# A minibinder at the surface of endonuclease V

The starting design is a helical minibinder of 76 residues that lays its first helix against bacterial endonuclease V, with its second helix supporting one edge.

Target sequence: MILAVDVQYDADCGYAAGLLFERWDALTPAATICKKQAGVGEYVPGEFYKRELPCILALLGELDQLPEVVVIDGFVFLDGHSHAGLGKHLYDALDGKAKVIGVAKTSYAGIGDNYKLLRGDSIKPLFITCIGLELAEAKEHIAAMHGPHRMPVLLKTVDRICREQALAGAAGIAQDLPQS

Starting binder: MESLTLRERMAGRAFRVAFSFLAGKGLEERVKEAVIEASNTLGVDASLESRIAHFERLKSLSPEFRELYELLKRVQ

Along helix 1, binder Leu6, Met10, Val17 and Phe21 follow a leucine-rich strip of the target, while Arg7 and Arg13 form salt bridges with target Glu62 and Asp95. From helix 2, binder Asn40 hydrogen-bonds to the backbone of target Ala38, and binder Thr41 rests on target Ala58.

Each step modifies the incumbent, the best design so far, and is compared with it. All structures and changes in binding are predictions, not measurements.

## Helix 1 and its flanking contacts

Step 1, M10S+R13Y+E33T, is strongly disfavored by the calculation. In the incumbent, Met10 lies among target Leu57, Leu60, Gly61 and Leu94, whereas binder Glu33 has no lasting partner. The variant cannot be placed reliably. Serine is probably too small for that hydrophobic patch, and tyrosine lacks the charge that pairs with target Asp95.

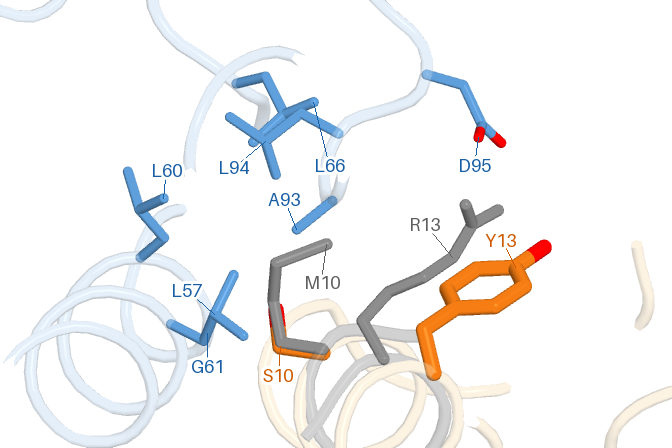
R13Y and M10S overlaid on the earlier pose near target Leu60 and Asp95, with old side chains gray, new ones orange and target residues blue. Each close-up shows one of several predicted models, with close polar atoms joined by dashes; the text follows the consensus of the predictions, so the two can differ.

Step 2, R7Y+F21D+I36Y, is predicted to impair binding severely. No dependable arrangement emerges. The salt bridge to target Glu62 becomes impossible, and a carboxylate, costly to bury, replaces the ring lying against target Tyr49, Lys50 and Leu53. Binder Ile36 only grazes target Gly39, so it seems to have less to lose.

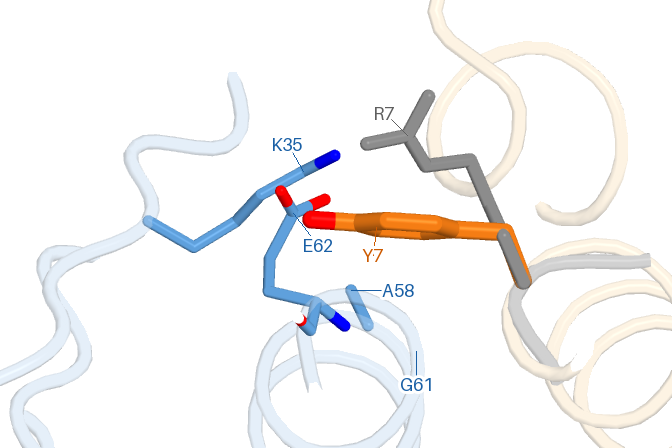
R7Y overlaid on the earlier pose, beside target Lys35, Gly61 and Glu62.

Step 3, L6N+D45E+S60E, leaves predicted affinity about level, and the incumbent stays. Binder Leu6 touches target Leu60, Leu63, Gln65 and Leu66; asparagine instead hydrogen-bonds to the backbone of target Leu60 and Leu63. Polar bonds may thus compensate for hydrophobic contact. Binder positions 45 and 60 make no steady contact, and Asn40 loses its bond to target Ala38.

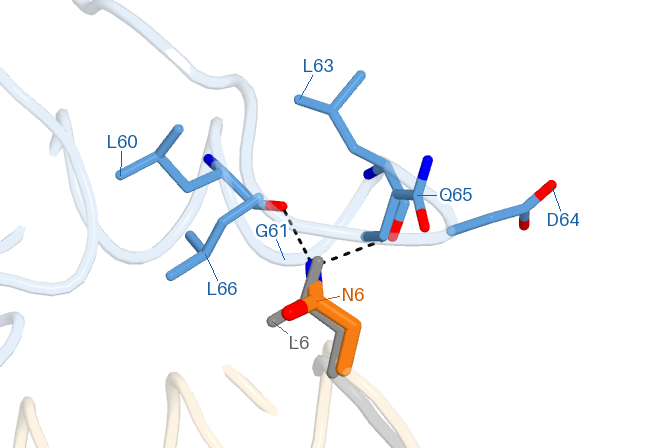
L6N beside target Leu60, Leu63, Asp64 and Gln65.

Step 4, R13N+T41S, lowers predicted affinity. The variant's placement is uncertain, but short, neutral asparagine is unlikely to reproduce arginine's links to target Asp95 and the Ala93 backbone. Serine also removes a methyl group beside target Ala58.

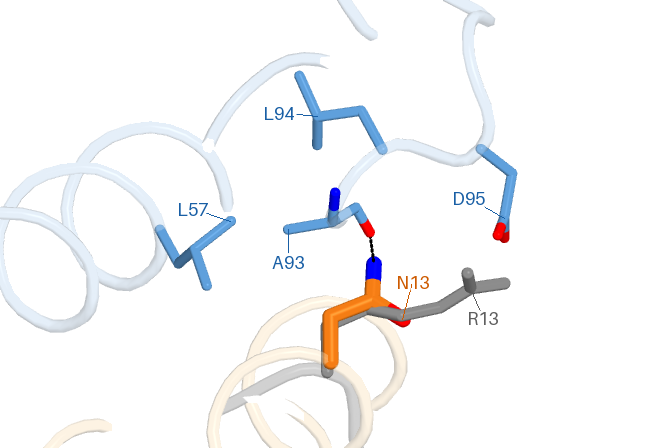
R13N near target Ala93, Leu94 and Asp95.

Step 5, L6F+D45E, is disfavored by the calculation. The new ring lies along target Leu63 through Leu66 but no longer meets target Leu60, suggesting a poorer fit than leucine's. Binder Glu45 remains unengaged, and gains elsewhere, including binder Val17 against target Leu57, apparently fail to compensate.

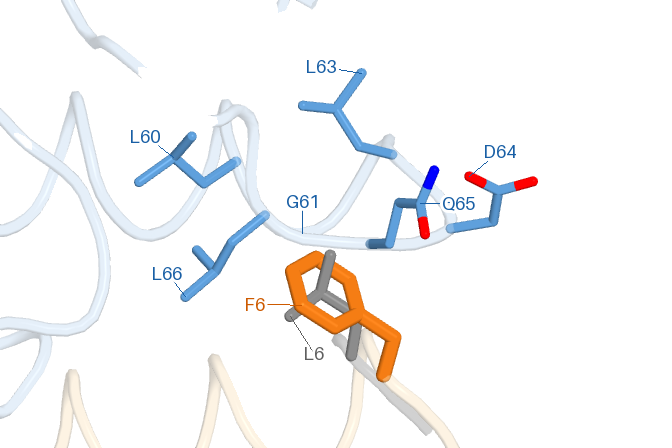
L6F with target Leu60 and Leu63 through Leu66.

Step 6, L6F+R7E+F21I, is predicted to diminish binding sharply. Without a trustworthy model of the complex, one plausible cause is that binder Glu7 would repel its former partner, target Glu62. Added bulk at binder position 6 and the missing ring at 21 could also contribute.

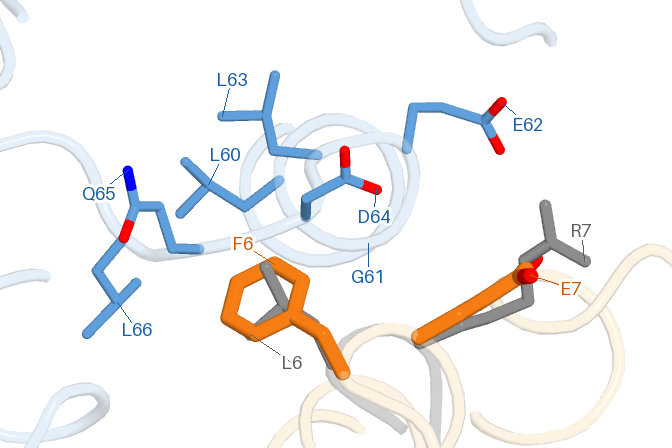
L6F and R7E near target Leu60, Glu62 and Leu63.

With step 7, R7Q+R13K+N40T, predicted affinity is far lower. The binder finds no well-defined position. Glutamine cannot form a salt bridge with target Glu62, lysine keeps the charge for target Asp95 but offers less hydrogen bonding than arginine, and threonine may fall short of target Ala38.

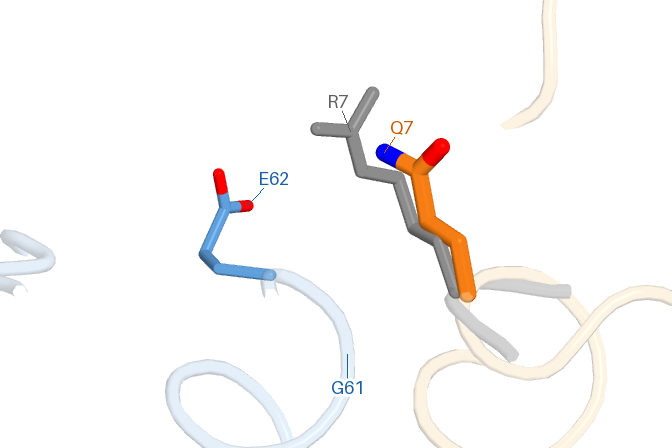
R7Q beside target Gly61 and Glu62.

## The target's Leu63 loop and neighboring helix

Step 8, L6N+T41V, is predicted to improve binding and becomes the incumbent. Binder Asn6 again bonds to the backbone of target Leu60 and Leu63. Binder Val41 keeps the contact with target Ala58 while exchanging a hydroxyl for a methyl, which plausibly suits that nonpolar partner. Binder Met10, Arg13 and Val17 gain contacts with target Leu66, Leu94 and Leu57, respectively. The level result of step 3 points toward T41V, although its other substitutions prevent a clean comparison.

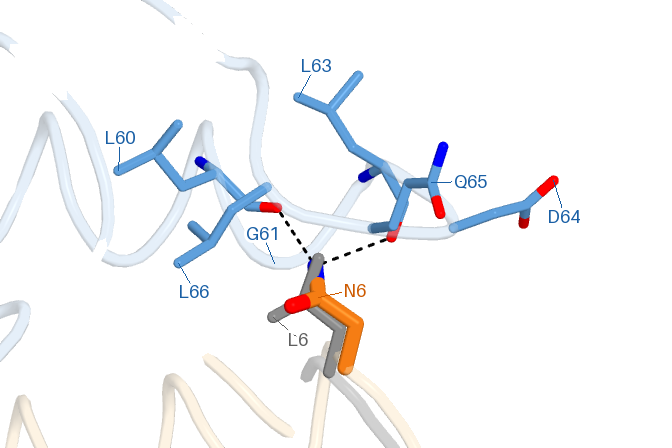
L6N with target Leu60, Leu63 and the adjoining loop.

Step 9, R7L+V17S, is heavily disfavored by the calculation. The variant has no reliable docking geometry. Both substitutions look mismatched: leucine puts a hydrocarbon beside target Glu62, and serine puts a small polar group where valine meets target Leu53 and Leu57.

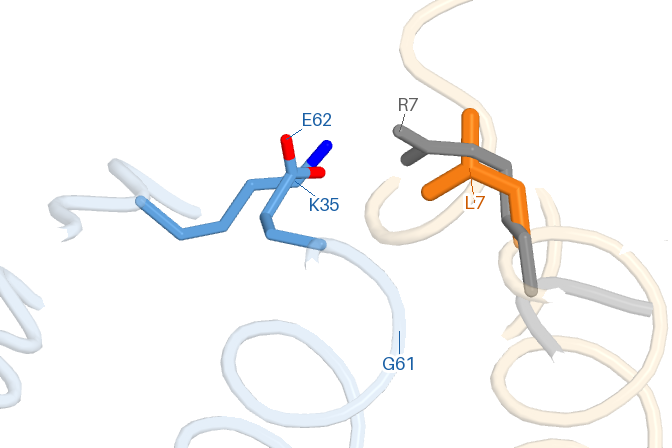
R7L overlaid on the earlier pose, near target Lys35 and Glu62.

Step 10, N6H+R16L+F21I, greatly lowers predicted affinity. In the incumbent, Arg16 also engages target Asp95 and the Ala93 backbone, which a leucine side chain cannot do in the same way. Histidine may disturb the bonds made by binder Asn6, and isoleucine may cover target Tyr49 and Lys50 poorly. The new complex is too uncertain to separate these explanations.

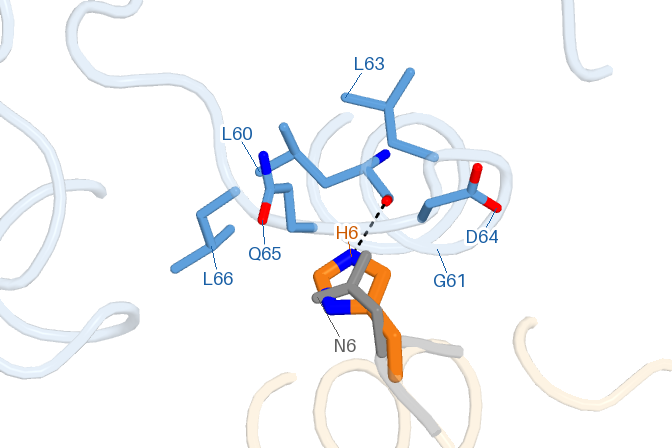
N6H near target Leu60, Leu63 and Asp64.

## Helix 2 and the middle of helix 1

Step 11, R13V+N40V, is predicted to impair binding. Binder Val13 touches target Leu57 and Ala93 but gives up the Asp95 salt bridge and the backbone bonds to target Ala93 and Leu94. Binder Val40 stays against target Gln37, trading the bond to target Ala38 for one from its own backbone to target Lys35. The new contacts seem a poor exchange for the polar ones lost.

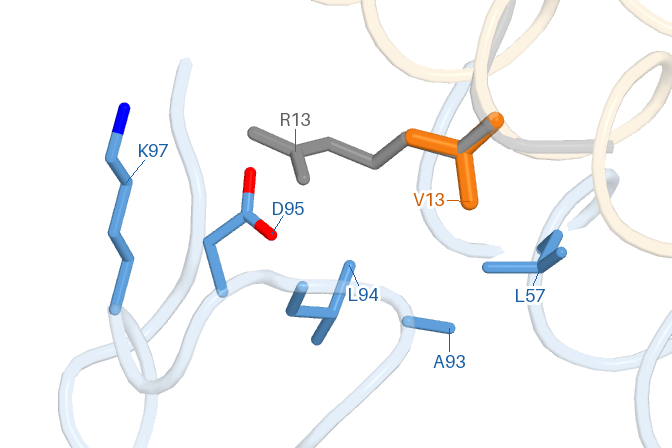
R13V among target Leu57, Ala93, Leu94 and Asp95.

Step 12, A18Q+E37H, is favored by the calculation, and both substitutions carry forward. Binder Gln18 brushes target Lys50 and Pro54, where alanine has no steady contact. At binder position 37, a hydrogen bond to target Gln37 gives way to histidine resting against target Pro54. Better coverage of this nonpolar ring may explain the gain, though neither substitution is tested alone.

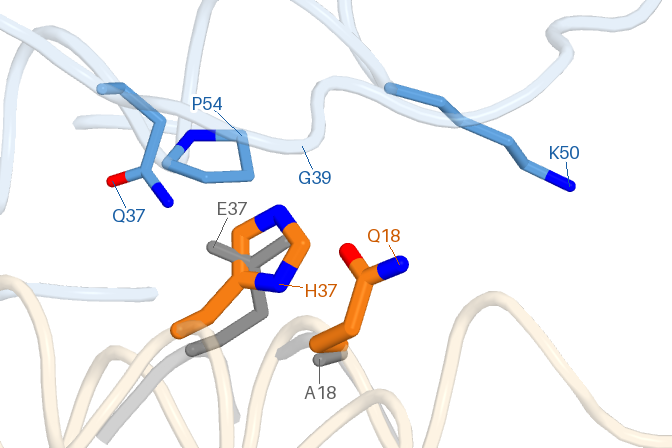
E37H and A18Q near target Gln37, Lys50 and Pro54.

Step 13, V17T+S60E, makes little difference to predicted binding and is not kept. Binder Thr17 retains the contact with target Leu53 but not Leu57, and binder Glu60 has no stable partner. Threonine's valine-like shape may make it tolerable, perhaps helped by added hydrogen bonds from binder Arg13 and His37.

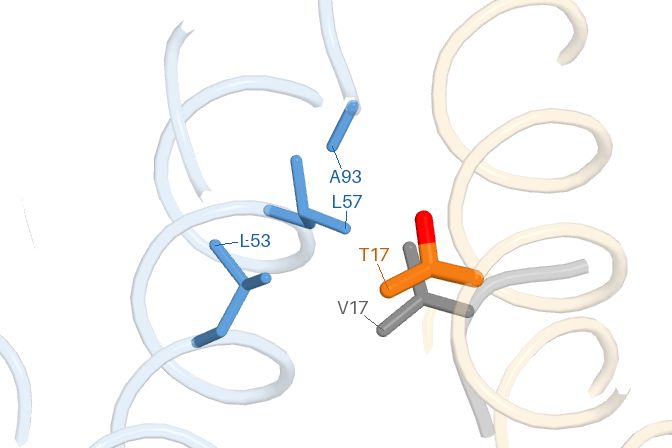
V17T beside target Leu53, Leu57 and Ala93.

Step 14, R7K+A14E+F21V, is predicted to diminish binding greatly. Its placement is unresolved. Glutamate would bring a charge close to target Leu57, valine offers much less surface to target Tyr49, Lys50 and Leu53, and lysine may not match arginine's geometry at target Glu62.

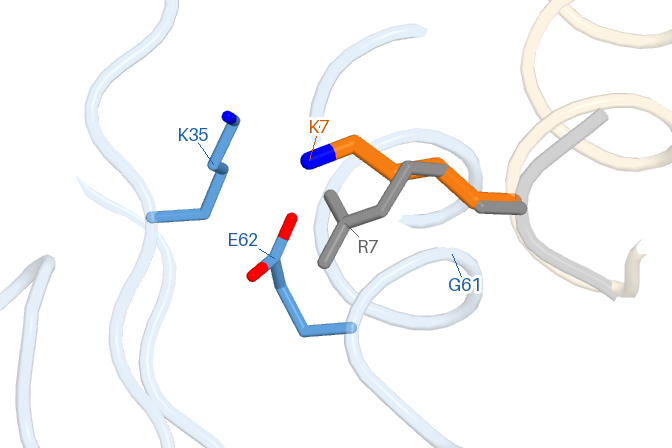
R7K near target Lys35, Gly61 and Glu62.

## The periphery and the start of helix 1

Step 15, E2R+D45E+R51V, is predicted to boost binding greatly and becomes the incumbent. None of these binder positions, two in loops and one in helix 3, steadily touches the target before or after. Binder Arg13 and Arg16 even lose their bonds to the backbone of target Ala93. The contacts do not explain this gain.

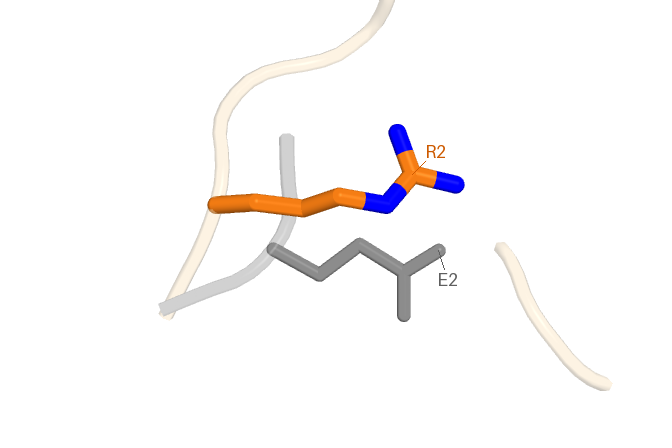
E2R, with no target residue close enough to be drawn.

After step 16, N6L+A14L, predicted affinity is essentially unchanged, so the incumbent remains. Binder Leu6 exchanges the bonds to the target backbone for hydrophobic contact. Binder Leu14 reaches target Pro54, Leu57 and Ala58, whereas alanine only skims Leu57, but binder His37 loses its contact with target Pro54. These changes may offset one another.

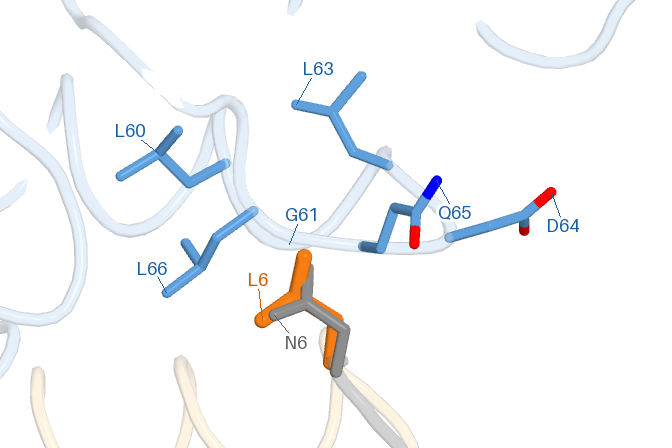
N6L beside target Leu60, Leu63 and Leu66.

Step 17, N6D+A14S, is disfavored by the calculation. Binder Asp6 stays against the loop but loses the bonds to target Leu60 and Leu63. Aspartate lacks asparagine's hydrogen-bond donor and brings negative charge near target Asp64, both plausible costs. Binder Ser14, like alanine, makes only glancing contact with target Leu57.

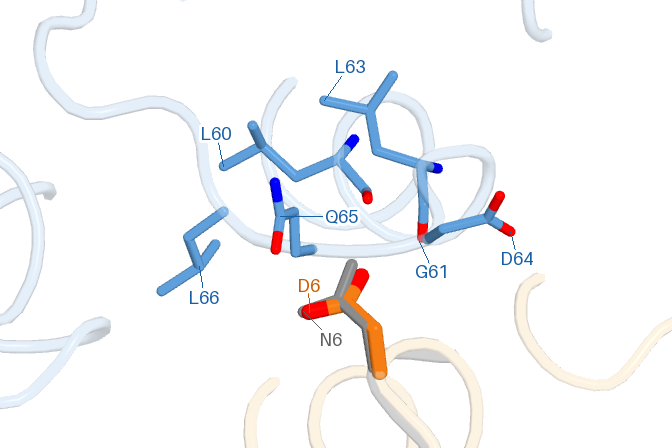
N6D near target Leu60, Leu63 and Asp64.

## The whole interface

The best design comes from step 15 and carries E2R+L6N+A18Q+E37H+T41V+D45E+R51V. Its predicted affinity is far higher than the starting design's, and its interface is modelled with confidence.

Final binder: MRSLTNRERMAGRAFRVQFSFLAGKGLEERVKEAVIHASNVLGVEASLESVIAHFERLKSLSPEFRELYELLKRVQ

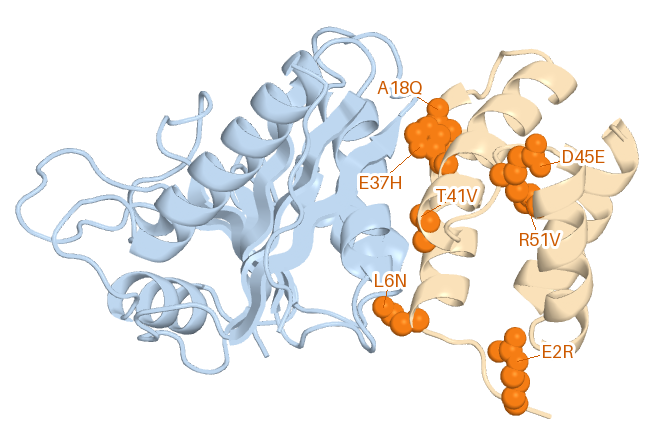
The final complex, with the target pale blue, the binder pale orange and side chains that differ from the start as orange spheres.

The predictions favor a hydrophobic ridge on helix 1: Met10 against target Leu60, Leu66 and Leu94, valine or similarly shaped threonine at 17 near target Leu53, and aromatic Phe21 beside target Tyr49. They favor flanking it with arginines at binder positions 7 and 13, paired with target Glu62 and Asp95. Binder position 6 accepts either asparagine, which bonds to the target backbone, or leucine, which meets the nearby leucines. On helix 2, the favored set is His37 against target Pro54, Asn40 bonding along the target's Lys35 to Gln37 strand, and Val41 against target Ala58.

The calculation disfavors designs that replace binder Arg7, Arg13 or Phe21, put small polar residues into the ridge, or place phenylalanine, histidine or aspartate at position 6. Because every step combines substitutions, these are patterns to avoid rather than verdicts on single residues.